# Designing a minibinder against a bacterial DUF2284 protein

A tryptophan stands out on the target, a bacterial DUF2284 domain-containing protein. It shares a helical patch with methionines, a phenylalanine and a lysine, with aspartates nearby. The binder has 72 residues. All structures here are computer models, and every outcome is a prediction drawn from them, not a measurement.

Target sequence: MANQELLQKVFNRMGFKEFRWIDPKEIVVAQWVRMKCMFGCDSYGKNASCPPNTPSIPECRTIFDSYKLGTIFRFSKRLDDPEERHEWTKGVNKELHELEKQVFNAGHYKAFMLFVDNCRLCRDCTSSRASCRNKKMARPSPEAMGVDVFDTATKFGLSINVLPDEHQEMNMYAILLIE

Starting binder: SRRARDRADLRPLLRMGRRVVAYYRRNPGSISREELLKLLEYLLLDPSGPAGPVSIEVRRAAFAEVEAEVRR

At the start, the binder's first helix meets the target's Met35, Met38 and Phe39. The following loop and second helix cover the target's Gln31, Trp32, Met35 and Lys36. Each step makes replacements in the current lead, the best binder so far, and is judged against it.

## Step 1: Y23L, E35F and L39K

These replacements render the binder far weaker in predicted binding. In the lead, first-helix Tyr23 lies across the target's Met35, Met38 and Phe39. On the second helix, Glu35 touches the target's Trp32, and Leu39 sits against its Trp32, Met35 and Lys36. The variant has no reliable placement. Losing a broad ring and putting charge into a greasy contact are both plausible causes.

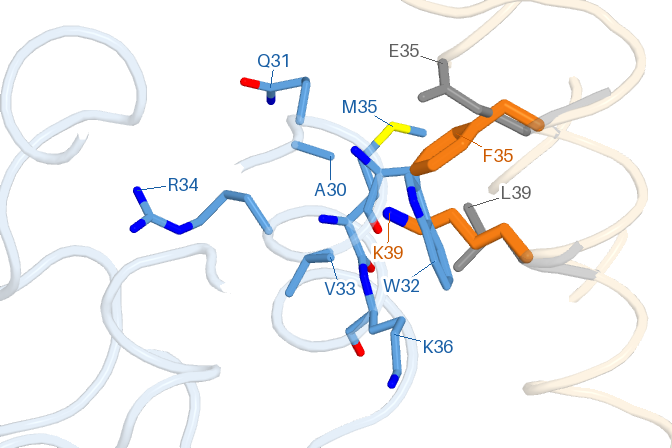
L39K and E35F, overlaid on the earlier pose near target Trp32, Met35 and Lys36, with old side chains gray, new ones orange and target residues blue. Dashes in these pictures mark polar contacts in a single prediction; the description keeps to bonds found in a majority of the models.

## Step 2: R19E and Y23K

With R19E and Y23K, the binder is predicted to bind much less readily, and its position becomes uncertain. Both original residues lean on the target's Phe39 from the first helix. Glutamate reverses the charge beside that ring, while lysine trades an aromatic face for a charged chain, probably a poor match for the target's methionines.

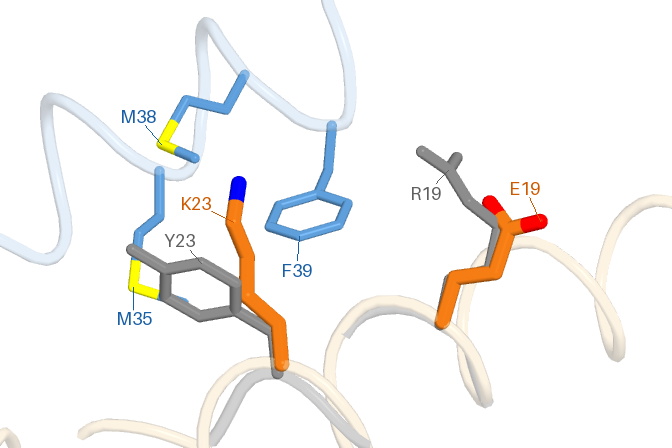
Y23K and R19E, overlaid on the earlier pose beside target Met35, Met38 and Phe39.

## Step 3: R19K, Y42F and P50L

Benchmarked against the current lead, this variant ranks far lower for predicted binding. The lead's Arg19 contacts the target's Phe39, its second-helix Tyr42 meets Lys36, and its loop residue Pro50 touches Gly40. The first two replacements are conservative, yet no dependable complex emerges. The lost guanidinium group, hydroxyl or proline rigidity could each matter.

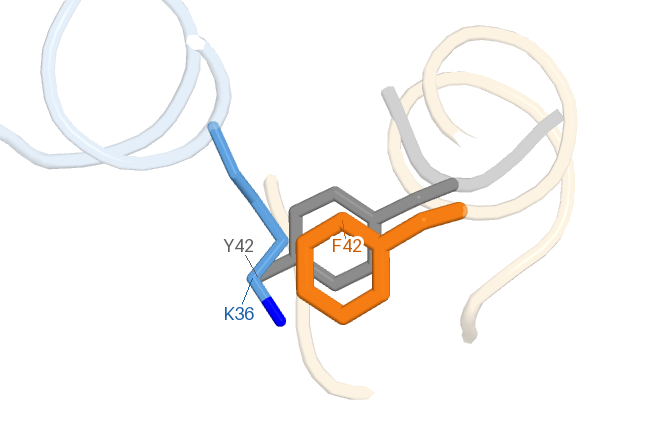
Y42F beside target Lys36.

## Step 4: M16E and K38P

This variant's affinity is estimated to be far below the current lead's. The binder's Met16, on the first helix, only grazes the target's Phe39. Its Lys38 rests on the target's Trp32 and forms salt bridges with Asp148 and Asp151. Proline removes that charge and tends to disrupt helices, which may explain why the variant finds no clear pose, though Glu16 could contribute.

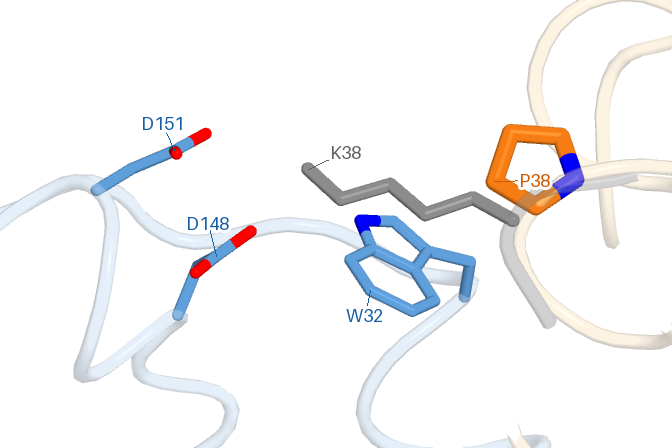
K38P near target Trp32, Asp148 and Asp151.

## Step 5: Y23M and K38Y

The pair sharply reduces predicted affinity and leaves the binding geometry unresolved. Methionine keeps binder position 23 hydrophobic but lacks tyrosine's flat face. Tyrosine at binder position 38 could in principle lie against the target's Trp32, but it cannot form salt bridges with the aspartates. Hydrophobic character alone appears insufficient at one or both positions.

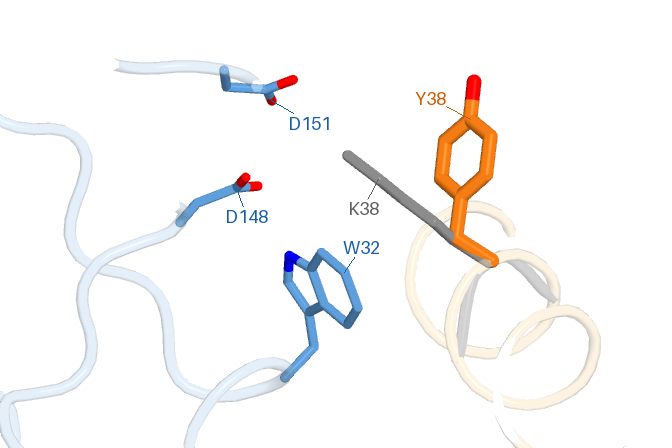
K38Y, overlaid on the earlier pose near target Trp32, Asp148 and Asp151.

## Step 6: S30L and E35D

These replacements render the binder stronger in predicted binding, and the variant becomes the current lead. In the binder's loop, Ser30 hardly reaches the target's Gln31, whereas Leu30 settles against it. The shorter Asp35 keeps the charge of Glu35 and its contact with the target's Trp32. Elsewhere, the binder's Pro50 loses touch with the target's Gly40. Added coverage of Gln31 is a plausible benefit, but neither replacement is tested alone.

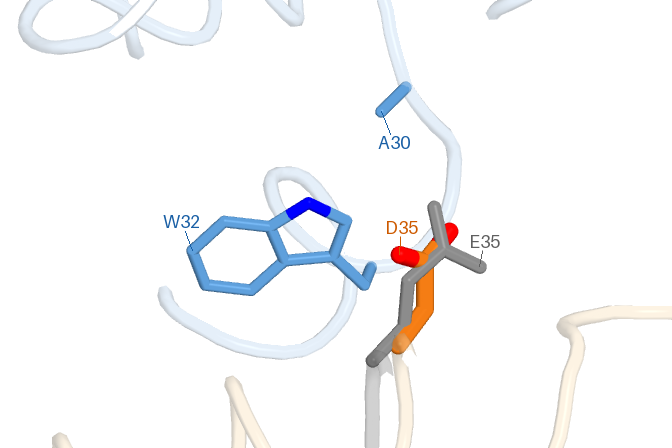
E35D beside target Ala30 and Trp32.

## Step 7: Y23Q and L39E

Carrying Y23Q and L39E, the binder is expected to bind far less readily. No convincing pose remains. Both original side chains cover the target's Met35, with Tyr23 also reaching Phe39 and Leu39 reaching Trp32. Glutamine and glutamate are probably costly to strip of water against such a nonpolar surface, even with the target's Lys36 nearby.

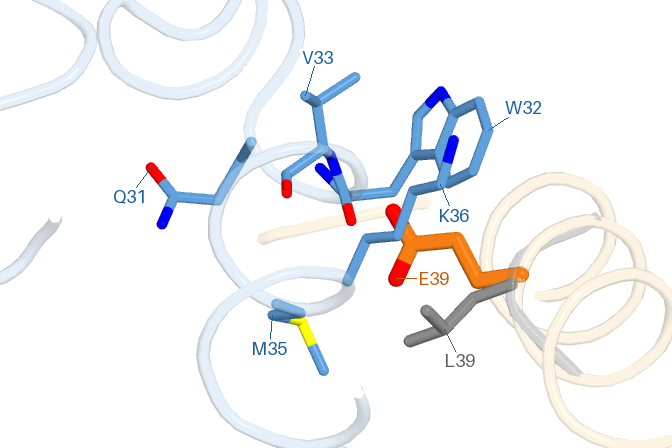
L39E, overlaid on the earlier pose near target Trp32, Met35 and Lys36.

## Step 8: M16V and I31M

Against the current lead, this variant ranks much lower for predicted binding. Val16 gives up the faint contact that Met16 makes with the target's Phe39. In the binder's loop, Met31 retains the contacts of Ile31 with the target's Trp32 and Met35 but misses Gln31. A branched isoleucine may hold this loop better than a flexible methionine, although these small contact losses do not fully explain so large a drop.

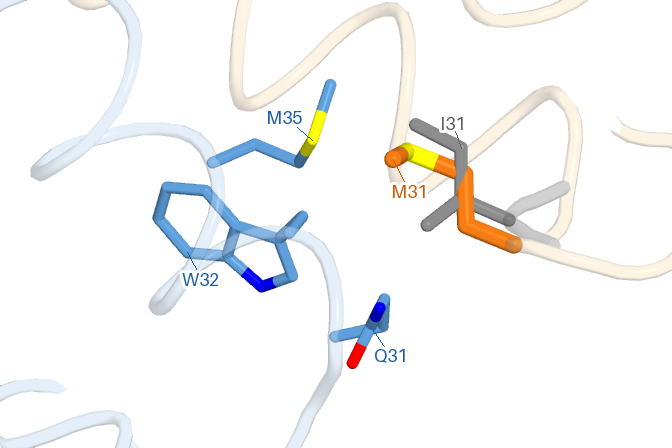
I31M beside target Gln31, Trp32 and Met35.

## Step 9: R26A, L37E and L39A

This variant's affinity is estimated to be higher than the current lead's, so all three replacements carry forward. Binder positions 26 and 37, on the first and second helices, make no stable target contact before or after. Ala39 keeps the contact with the target's Met35 but no longer reaches Trp32 or Lys36.

Neighboring contacts shift too. The binder's Asp35 now touches the target's Gln31 and hydrogen-bonds to the backbone of Trp32. The binder's Pro50 regains Gly40, while its Ile31 leaves Trp32. A smaller residue at position 39 may let the second helix seat differently, though the other replacements could act through the binder's fold or charge.

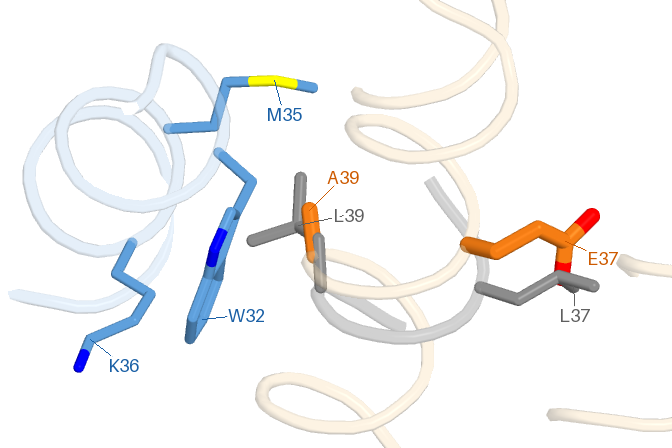
L39A and L37E, shown with target Trp32, Met35 and Lys36.

## Step 10: Y42W, E65I and R72Q

Together these are roughly neutral for predicted affinity, and the lead stays. The binder's Trp42 keeps tyrosine's contact with the target's Lys36 and also reaches Trp32, with no evident net benefit. Binder positions 65, in the third helix, and 72, at the C-terminus, have no lasting target contact in either form.

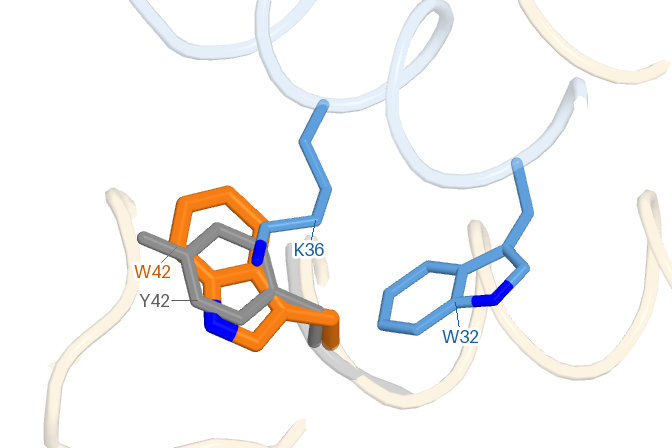
Y42W beside target Trp32 and Lys36.

## Step 11: R3A, Y42W and R72Q

This set renders the binder neither stronger nor weaker to any clear degree in the prediction, and it is not kept. Binder positions 3, early in the first helix, and 72 stay clear of the interface. This time Trp42 contacts only the target's Lys36, so its reach to Trp32 is inconsistent. Either ring seems able to support the lysine's long side chain.

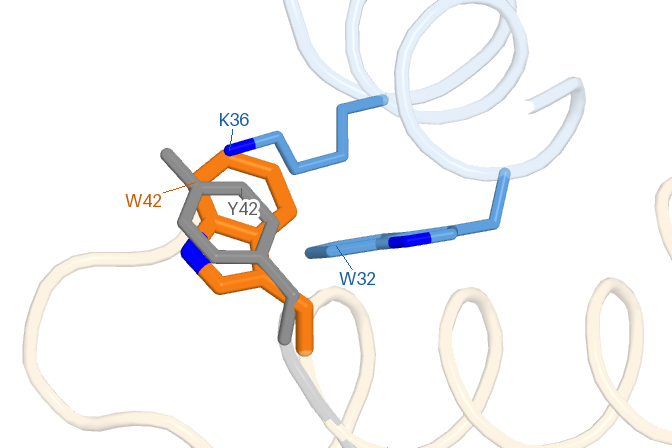
Y42W, shown with target Trp32 and Lys36.

## Step 12: V20I, L30N and D35T

With these replacements, the binder is predicted to bind much less readily and cannot be placed reliably. Isoleucine adds bulk where the binder's Val20 meets the target's Phe39. Asparagine puts a polar group where Leu30 covers the target's Gln31. Threonine removes the carboxylate of Asp35, the residue that hydrogen-bonds to the target's Trp32 backbone. Any of these could be responsible.

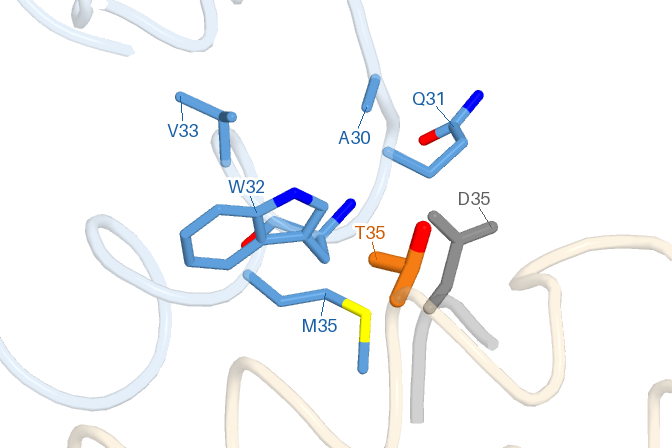
D35T, overlaid on the earlier pose near target Ala30, Gln31 and Trp32.

## Step 13: M16F, L30I and D35E

Compared with the current lead, this variant ranks far lower for predicted binding. The binder's Phe16 engages the target's Phe39 more fully than methionine does, and Ile30 still touches Gln31. Glu35 keeps the contacts of aspartate and adds a hydrogen bond to the target's Gln31 backbone. The contacts do not explain the loss, a reminder that a richer interface need not be a better one.

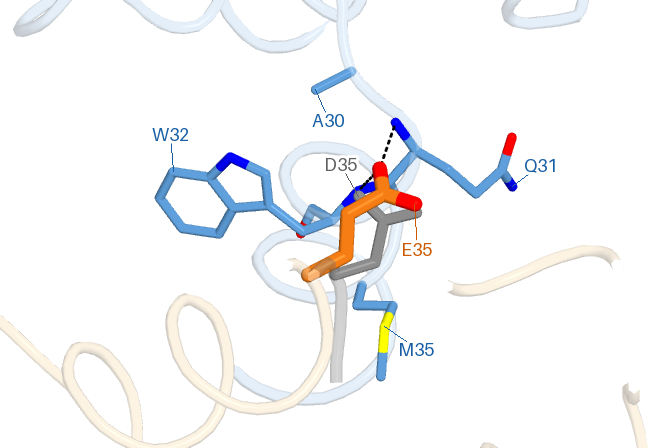
D35E near target Ala30, Gln31, Trp32 and Met35.

## Step 14: L30Q, I31S and K38W

The variant's affinity is estimated to be far below the current lead's, with no trustworthy pose. Polar residues replace the binder's Leu30 and Ile31, which together cover the target's Gln31 and Met35. Tryptophan replaces Lys38, which in this lead lies on the target's Trp32 and pairs with Asp151. Losing loop packing and a salt bridge together is a likely explanation.

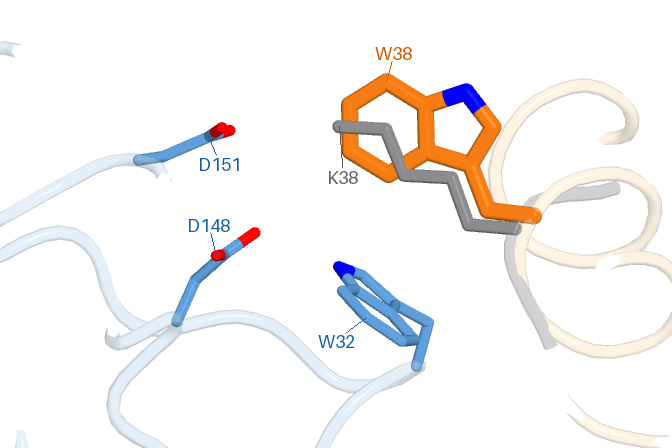
K38W, overlaid on the earlier pose near target Trp32, Asp148 and Asp151.

## Step 15: R19F, Y42L and P50E

These replacements greatly reduce predicted affinity, and the model settles on no clear arrangement. Phenylalanine removes the binder's charge beside the target's Phe39, leucine removes the ring beside Lys36, and glutamate replaces the rigid proline beside Gly40. The same positions change together in step 3, so their separate roles remain unknown.

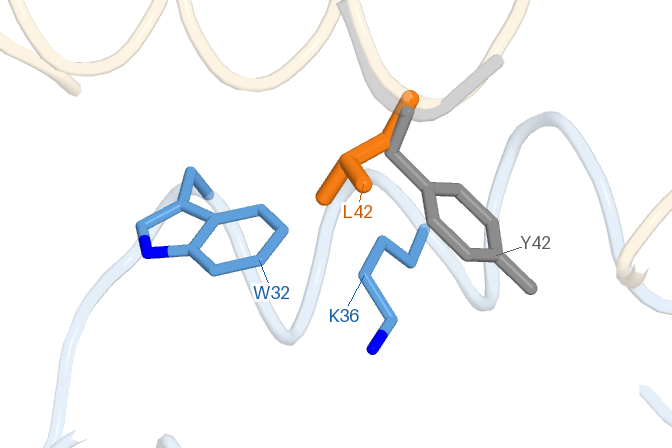
Y42L, overlaid on the earlier pose near target Trp32 and Lys36.

## The resulting design

The best design comes from step 9 and carries R26A, S30L, E35D, L37E and L39A. Its predicted binding is far better than that of the starting binder, and its interface is modelled with confidence.

Final binder: SRRARDRADLRPLLRMGRRVVAYYRANPGLISREDLEKALEYLLLDPSGPAGPVSIEVRRAAFAEVEAEVRR

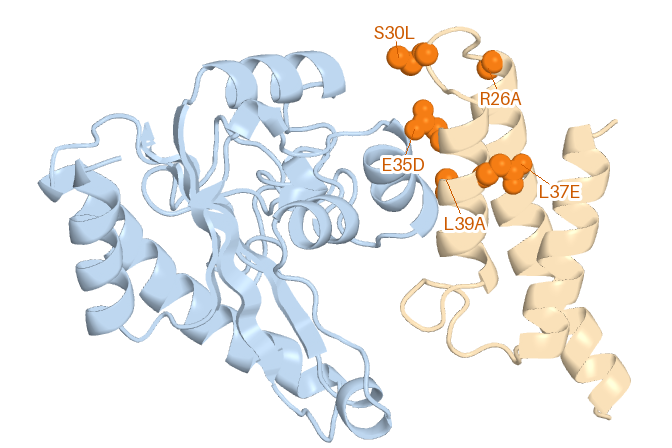
The whole final complex, with the target pale blue, the binder pale orange and side chains that differ from the start as orange spheres.

## What this target wants

The predictions favor broad coverage of the target's Met35, Met38 and Phe39 by the binder's Tyr23, with Arg19, Val20 and Leu43 around Phe39. They also favor aliphatic loop residues, Leu30 and Ile31, over the target's Gln31, with Ile31 extending to Met35.

On the binder's second helix, the preferred combination is a short acidic Asp35 at the target's Trp32 backbone, a positive Lys38 bridging Trp32 and Asp151, and a small nonpolar Ala39 against Met35. Binder position 42 accepts tyrosine or tryptophan beside the target's Lys36, and Pro50 is best retained near Gly40.

The models argue against charge at binder position 39, polar residues at 30 and 31, and replacing Tyr23 or Lys38. Even conservative swaps appear in variants with large predicted losses. Because every step changes several residues, these preferences describe combinations more securely than single positions.